# Reading an antibody interface on an ABM domain protein

The target is an ABM domain-containing protein from Alphaproteobacteria. Its site centres on a loop, with helices and strands around it.

Target sequence: MTLILAGTIRIAPERLADLRPHLRAQVENTRAEPGCLDYALTEDPLDPGLIRVYEHFESEAALEHHRATPHMAAWRAACAELGVHGRDLQSFDISAYRKI

The binder is an antibody Fv with a heavy chain (HC) and a light chain (LC).

Starting design: VH: QVQLVQSGAELKKPGSSVKVSCKASGYFPSYLVINWVKQAPGQGLEWIGRIESGLGSTHYNQDFKDKATLTVDKSTNTAYMELSSLRSEDTAVYYCARLIRQSLADWGQGTLVTVSS VL: DIQMTQSPSTLSASVGDRVTITCKASENINFGLSWYQQKPGKAPKLLIYGDSNLHTGVPSRFSGSGSGTDFTLTISSLQPDDFATYYCGQGTENGFTFGQGTKVEVK

Co-folded model of the target and the binder:
Amino acid sequence: MTLILAGTIRIAPERLADLRPHLRAQVENTRAEPGCLDYALTEDPLDPGLIRVYEHFESEAALEHHRATPHMAAWRAACAELGVHGRDLQSFDISAYRKI
Amino acid sequence: QVQLVQSGAELKKPGSSVKVSCKASGYFPSYLVINWVKQAPGQGLEWIGRIESGLGSTHYNQDFKDKATLTVDKSTNTAYMELSSLRSEDTAVYYCARLIRQSLADWGQGTLVTVSS
Amino acid sequence: DIQMTQSPSTLSASVGDRVTITCKASENINFGLSWYQQKPGKAPKLLIYGDSNLHTGVPSRFSGSGSGTDFTLTISSLQPDDFATYYCGQGTENGFTFGQGTKVEVK
């Protein structure tokens, strides 16, 4: 059963420029993982400092692999340093899917 | 853009081994997953296995588990595939390719390995 | 292992034709069918990822569709550069599988 994780994280708007290189690195490295179908960290166009999170993994095992990667550790460290907060994420188990 | 450059063609005798290299160059993320693909003359594509540069872990097609050994040198961003106990059936072009979103996005130019007596 | 069967094995077509190639999986594909083009003596080239997403630099006449076990690559108006062999592919956390290929040749 595939998983989608979706939600938001926040950073003070004045620290956003410092976060952007870390957003890029995390997205690039995570998209290369076996079992990652897609991954995005996007700035909300109307709410400075709000980052929209979309993660799509093939399985729980793929998600556990993701959590153990060196780039995930680097991401956590950057978030702590830059004051990323307000993590509000939900996990959705997907049983069916079709293109519309 | 990631560019994958493979080592040159090899002519080998049965029973010997060969090591094919795949060097990643250009702009690239710090984490790479390199897949290896066999194409025998006039045939389709057959997945051999993959290796993850960040974790060093490998996954093999069961048909190649006793034939291929995959390694990576992170300091040079070079992946290697060693084929052992070569037989005539191992004659093929071998490709390396980089995984992105479960698809093989960037491919090396291929390495022809010819096994003949 | 998921088996991928392409149809047809060989297809004869003229420039301007609409070309349709199908790929049938032995099990449901959960987000990851890809399409590749290969010309003689060259490496394969990614066309479509994630069932229907056009890879960077691929002309818009290529499109992917389908879900579950049945997938289609469509070339809306065949060009001289499109005579090649096409493969579908499916990756999982456990491996990668290719269809047997479809050769598109001049009529």

Numbering runs sequentially along each chain, and residues without HC or LC belong to the target. Every structure and effect on binding here is computed, not measured. Each candidate is built from, and compared with, the best design so far.

## Candidate 1

Problem: HC Leu99 (CDR-H3) packs on Pro34, and LC Asp51 (CDR-L2) hydrogen-bonds to Tyr97. How do HC L99D and LC D51A alter the interaction?

Solution: The predicted interaction is diminished, so the starting design stays. Neither new residue holds a steady contact, and the pose shifts. Either loss could be responsible.

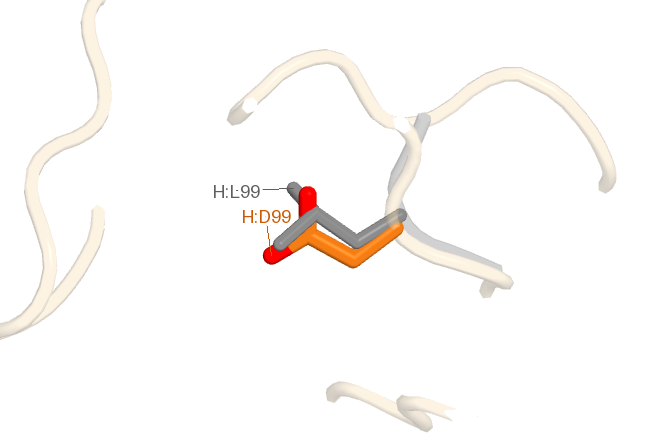
HC L99D, with the old binder laid onto the new pose: old side chain gray, new orange, and target residues blue, though none is close enough to draw here. Only one of the repeated predictions is pictured each time, with dashes for its possible hydrogen bonds; the discussion ignores those that don't recur across predictions.

## Candidate 2

Problem: HC Val33 (CDR-H1) packs on Pro34. Does HC V33T give tighter, looser or the same binding?

Solution: Tighter, by prediction, and the change is kept. Threonine hydrogen-bonds to the backbone of Ala32, probably gaining by adding a hydroxyl within a valine-like shape.

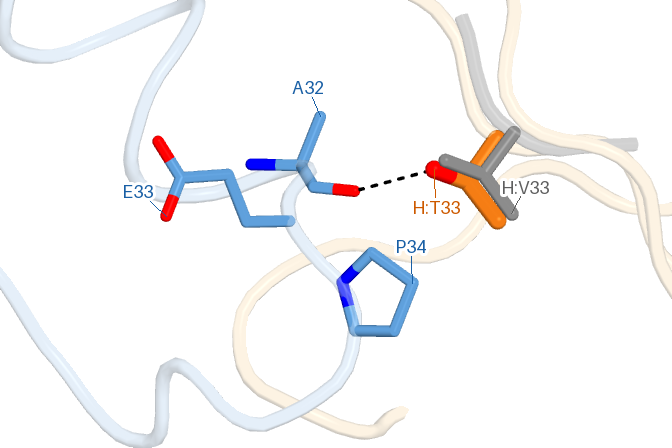
HC V33T beside Ala32, Glu33 and Pro34.

## Candidate 3

Problem: In CDR-H3, HC Arg101 salt-bridges Asp38, pairs backbones with Arg31 and packs on Leu37. HC Gln102 hydrogen-bonds to Glu58 and the Gly35 backbone. LC Gly91 grazes Glu58. Claim: HC R101W, HC Q102Y and LC G91K make a better binder. Agree?

Solution: Disagree; predicted binding is far worse, and the candidate is dropped. No reliable pose emerges. Aromatic rings probably cannot replace that polar network, though the lysine may also contribute.

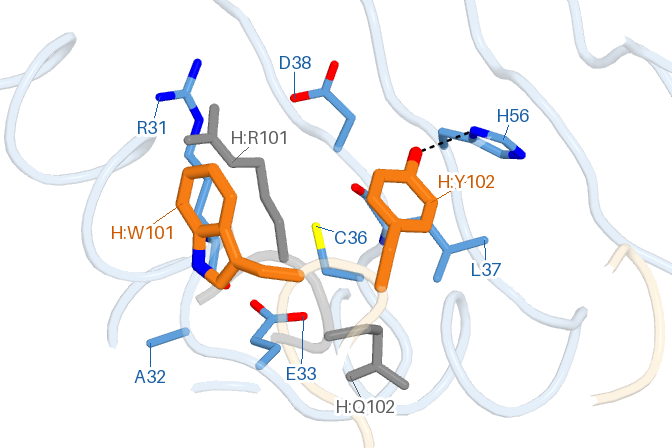
HC R101W and Q102Y near Arg31, Leu37 and Asp38.

## Candidate 4

Problem: HC Thr33 bonds to the Ala32 backbone, and LC Asp51 to Tyr97. Do HC T33V and LC D51A favour or disfavour binding?

Solution: They strongly disfavour predicted binding and are discarded. The binder's placement becomes uncertain, plausibly because two hydrogen-bonding groups disappear together.

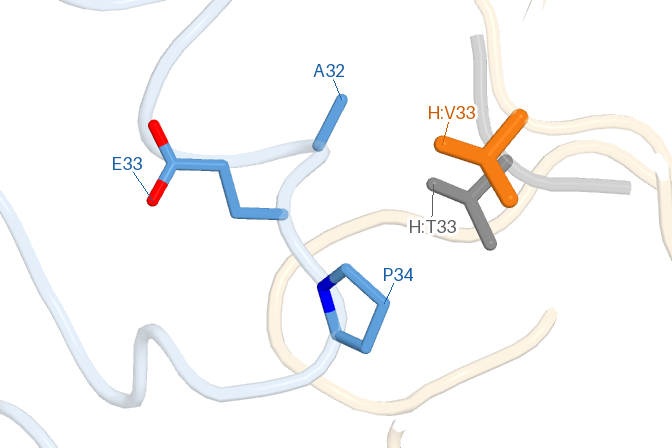
HC T33V beside Ala32, Glu33 and Pro34.

## Candidate 5

Problem: HC Thr33 bonds to Ala32, and LC Phe31 (CDR-L1) packs on Leu37, His56 and Tyr97. LC Glu93 (CDR-L3) bonds to Ser59 and, through its backbone, to the like-charged Glu58. Would HC T33V, LC F31H and LC E93F bind better or worse?

Solution: Better, as modelled; all three carry forward. HC Val33 returns to Pro34, and LC His31 retains only Leu37. LC Phe93 keeps the backbone bond and packs on Pro34, Ala62 and His65. Trading charge repulsion for packing is the likeliest gain, though it is not tested alone.

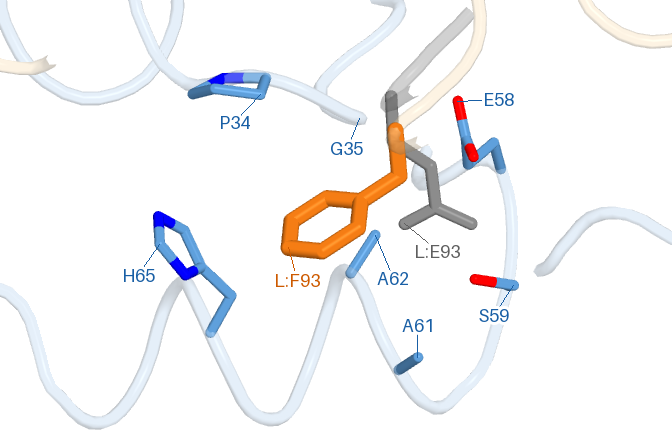
LC E93F among Pro34, Glu58, Ala62 and His65.

## Candidate 6

Problem: HC Glu52 (CDR-H2) packs on Pro34 and bonds to His65, LC Ser52 bonds to Lys99, and LC Phe93 packs on Pro34, Ala62 and His65. How do HC E52Y, LC S52P and LC F93W alter the interaction?

Solution: The computed interaction weakens, and none is kept. Tyrosine packs on Thr69 instead, proline touches Lys99 without bonding, and tryptophan loses Ala62. These losses may add up.

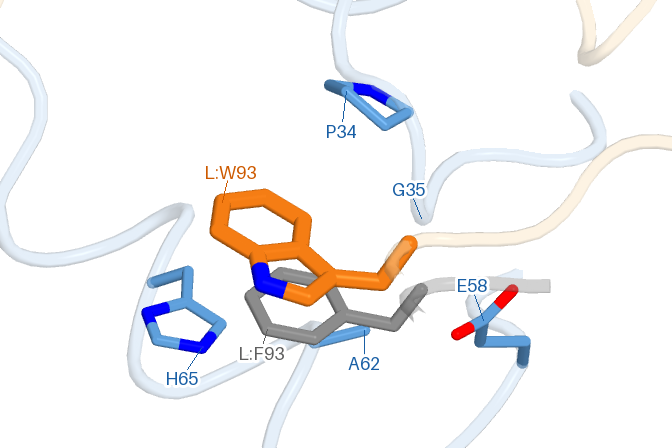
LC F93W near Pro34, Ala62 and His65.

## Candidate 7

Problem: HC Glu52 reaches Pro34 and His65. What is the verdict on HC E52D: tighter, looser or the same?

Solution: About the same in prediction, so glutamate stays. The shorter aspartate makes no steady contact, suggesting that the His65 bond is dispensable.

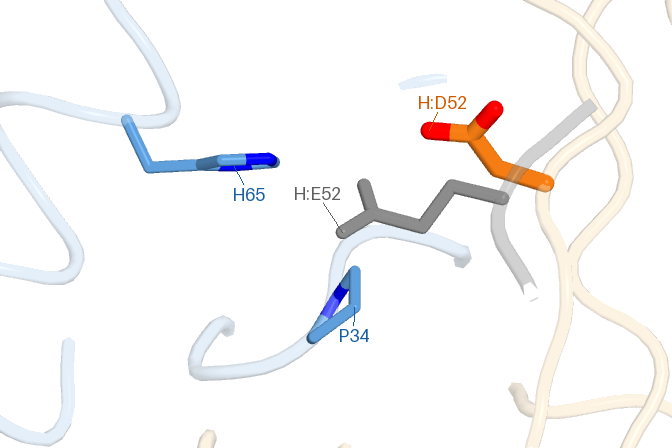
HC E52D with Pro34 and His65.

## Candidate 8

Problem: HC Tyr27 (CDR-H1) bonds to Arg24 and Glu28, while HC Arg101 salt-bridges Asp38. Claim: HC Y27F with HC R101E binds better. Agree?

Solution: Disagree; expected binding is much worse, and both are dropped. Phenylalanine has no steady contact, and glutamate keeps only the backbone bond to Arg31. Replacing the salt bridge with a negative charge near Asp38 is probably costly.

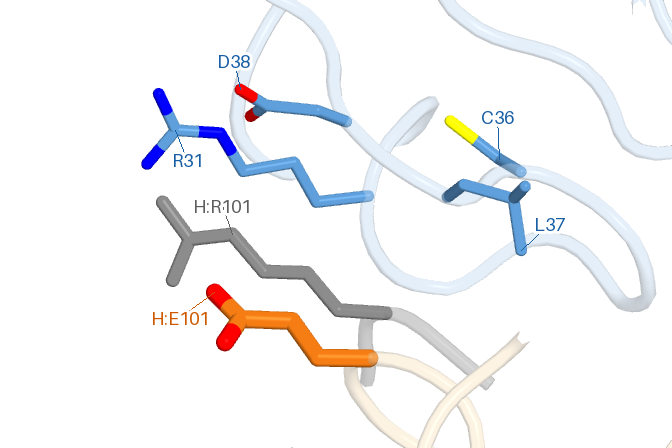
HC R101E near Arg31, Leu37 and Asp38.

## Candidate 9

Problem: HC Tyr27 bonds to Arg24 and Glu28, HC Ser30 bonds to Asn29, and HC Gly54 skims Pro70. Do HC Y27F, S30G and G54R favour or disfavour binding?

Solution: Neither, by prediction, so nothing is adopted. Phenylalanine and glycine only brush the target, while arginine packs on Pro70 and may compensate. Tolerance of HC Y27F here points to HC R101E as the main cost in candidate 8.

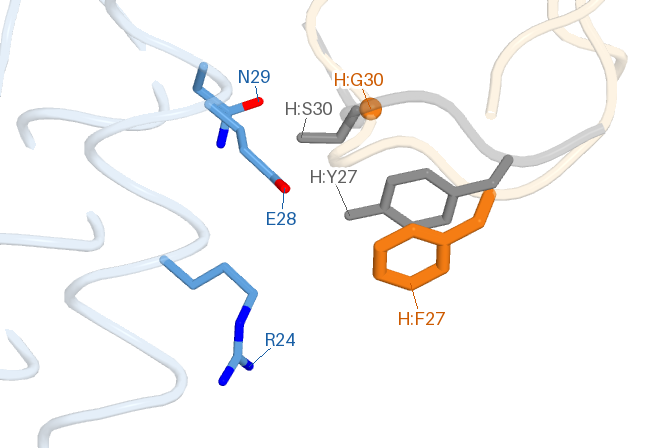
HC Y27F and S30G beside Arg24, Glu28 and Asn29.

## Candidate 10

Problem: HC Val33 packs on Pro34, and HC Gly54 skims Pro70. Would HC V33I with HC G54I bind better or worse?

Solution: Worse, as computed, and the pair is dropped. The isoleucines pack on those same prolines, but HC Glu52 loses Pro34. Extra bulk may crowd it out.

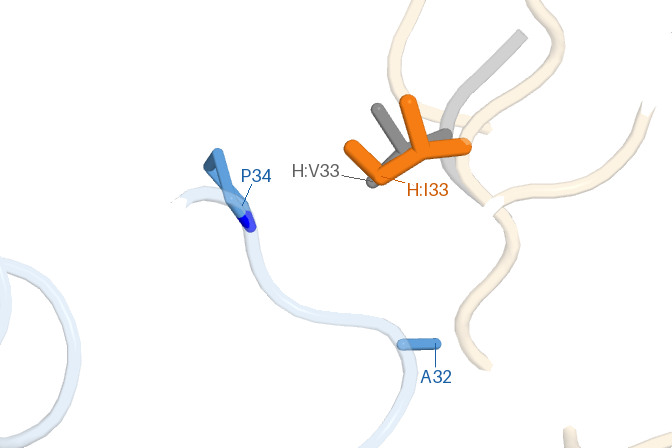
HC V33I beside Ala32 and Pro34.

## Candidate 11

Problem: LC Gly32 (CDR-L1) grazes Tyr97, and LC Thr92 (CDR-L3) grazes Glu58. How do LC G32R and T92S alter the interaction?

Solution: The predicted interaction is enhanced, and both are kept. Each only brushes Glu58, the arginine also Leu37. However, LC Asn30 now packs on Tyr97, and LC His31 on His56 and Tyr97, so the benefit may come from reseating CDR-L1.

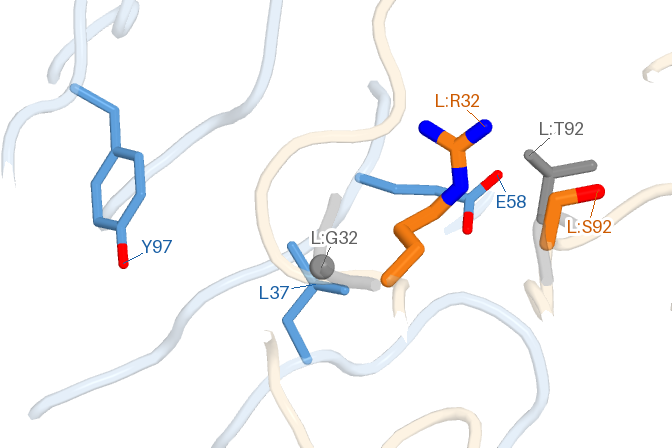
LC G32R and T92S near Leu37, Glu58 and Tyr97.

## Candidate 12

Problem: HC Leu99 packs on Pro34, and LC Ser92 grazes Glu58. Is binding tighter, looser or the same with HC L99V and LC S92R?

Solution: Looser in the model, so neither is kept. Both new residues make only glancing contacts, HC Gln102 shifts its bond from Gly35 to Pro34, and LC Phe93 loses Ala62. Valine may be too short to pack on Pro34.

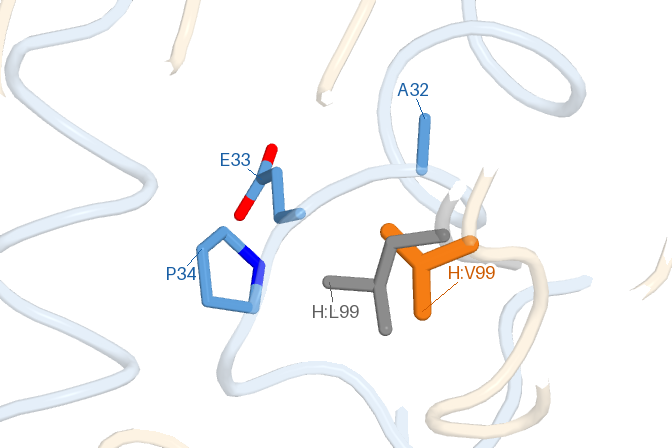
HC L99V near Ala32, Glu33 and Pro34.

## Candidate 13

Problem: HC Glu52 contacts Pro34 and His65, and HC Gly54 skims Pro70. Claim: HC E52R with HC G54I binds better. Agree?

Solution: Disagree; it is predicted to bind worse and is set aside. Both new residues hardly reach the target, while HC Tyr31 and HC Leu55 lose Pro70. Since aspartate is tolerated at HC 52, disturbed neighbours may matter more than the lost His65 bond.

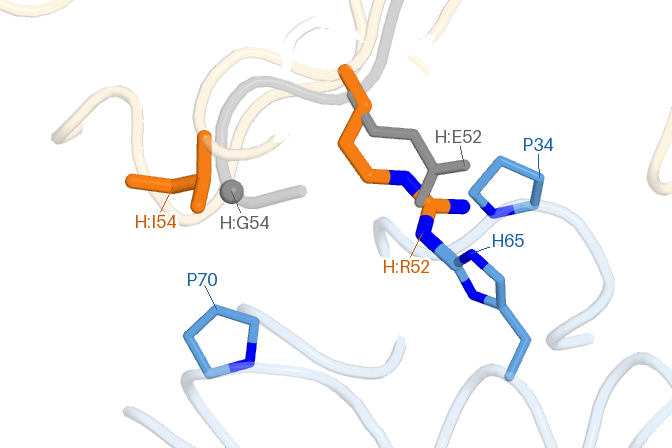
HC E52R and G54I near Pro34, His65 and Pro70.

## Candidate 14

Problem: HC Arg50 (CDR-H2) and HC Leu99 both pack on Pro34. Do HC R50Y and L99R favour or disfavour binding?

Solution: Neither; predicted binding is about level, and the best design so far stands. Both replacements still pack on Pro34, arginine presumably using its long hydrocarbon stem.

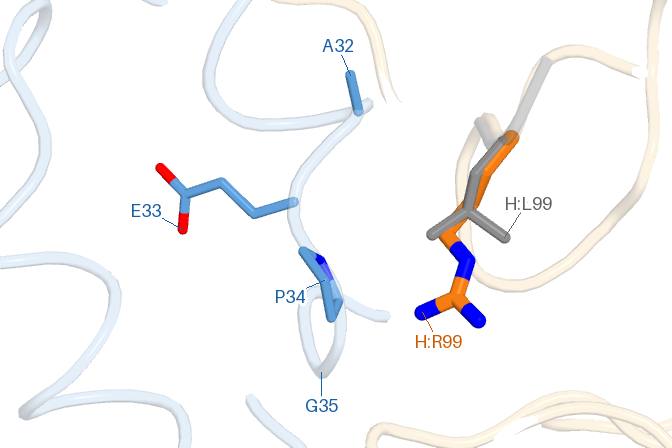
HC L99R beside Ala32, Glu33, Pro34 and Gly35.

## Candidate 15

Problem: LC Asn94 (CDR-L3) has no steady target contact. Would LC N94D bind better or worse?

Solution: About the same, as computed, so asparagine stays. Aspartate also finds no partner, which probably explains why its charge matters little.

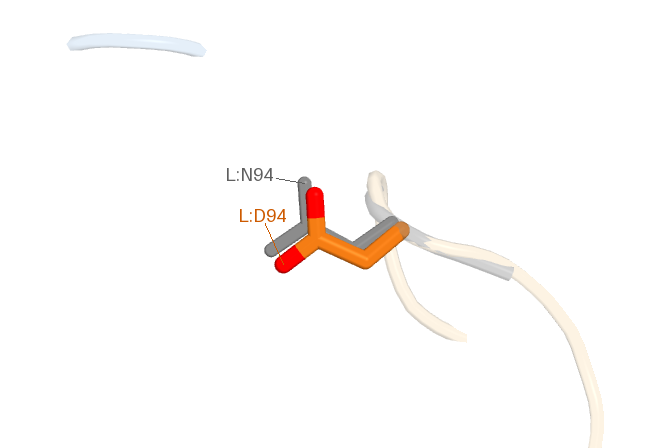
LC N94D, with no target residue close enough to draw.

## Candidate 16

Problem: HC Val33 packs on Pro34, and LC His31 on Leu37, His56 and Tyr97. How do HC V33T and LC H31Y alter the interaction?

Solution: The modelled interaction strengthens, and both carry forward. Threonine bonds to the Ala32 backbone while packing on Pro34. Tyrosine keeps histidine's partners, and LC Asp51 bonds to Tyr97 again. Candidate 2 suggests that threonine helps; tyrosine's share is unknown.

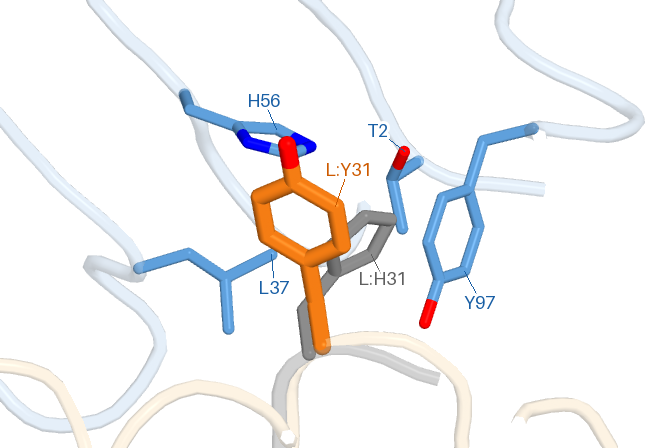
LC H31Y against Leu37, His56 and Tyr97.

## Candidate 17

Problem: HC Thr33 bonds to Ala32 and, like HC Leu99, packs on Pro34. Do HC T33I and L99F give tighter, looser or the same binding?

Solution: Much looser, by prediction, and both are dropped. Each still packs on Pro34, but the Ala32 bond is gone, HC Arg101 stops packing on Arg31, and HC Tyr27 on Glu28. Two larger side chains probably pry the binder out of position.

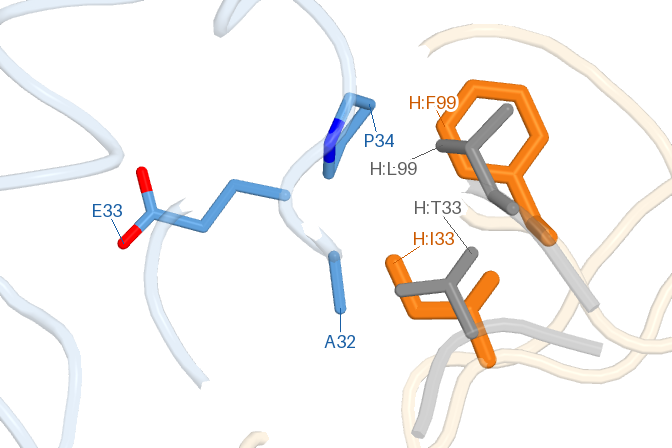
HC T33I and L99F beside Ala32, Glu33 and Pro34.

## What the target wants

Candidate 16 is the overall best, with a confidently modelled interface and far better predicted binding than the start. It carries HC V33T and LC F31Y, G32R, T92S and E93F.

Final design: VH: QVQLVQSGAELKKPGSSVKVSCKASGYFPSYLTINWVKQAPGQGLEWIGRIESGLGSTHYNQDFKDKATLTVDKSTNTAYMELSSLRSEDTAVYYCARLIRQSLADWGQGTLVTVSS VL: DIQMTQSPSTLSASVGDRVTITCKASENINYRLSWYQQKPGKAPKLLIYGDSNLHTGVPSRFSGSGSGTDFTLTISSLQPDDFATYYCGQGSFNGFTFGQGTKVEVK

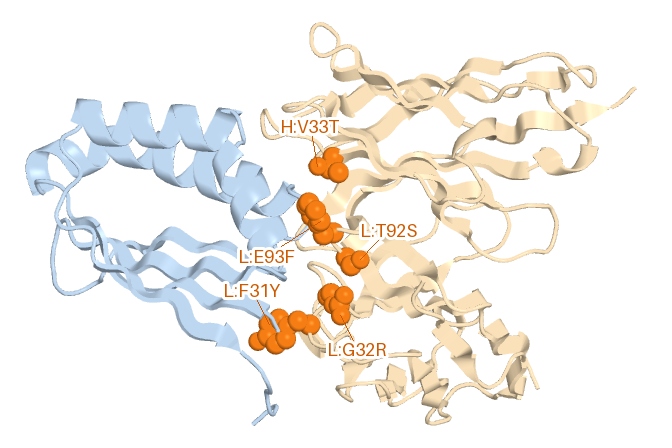
The final complex, target pale blue and binder pale orange, with side chains that differ from the start as orange spheres.

The predictions favour close packing around Pro34 without crowding: a small hydroxyl-bearing threonine at HC 33 to bond with Ala32, leucine or a similarly flexible chain at HC 99, and phenylalanine at LC 93 in place of an acid beside Glu58. They also favour keeping HC Arg101 for Asp38, HC Gln102 for Gly35 and Glu58, an aromatic ring at LC 31 against Leu37, His56 and Tyr97, and LC Asp51 for Tyr97. LC Arg32 and Ser92 help as a pair, apparently indirectly.

The models tolerate aspartate at HC 52 or LC 94. They argue against replacing HC Arg101, alanine at LC 51, isoleucine at HC 33 or 54, and bulky residues at HC 52, although each of these warnings comes from candidates with several changes.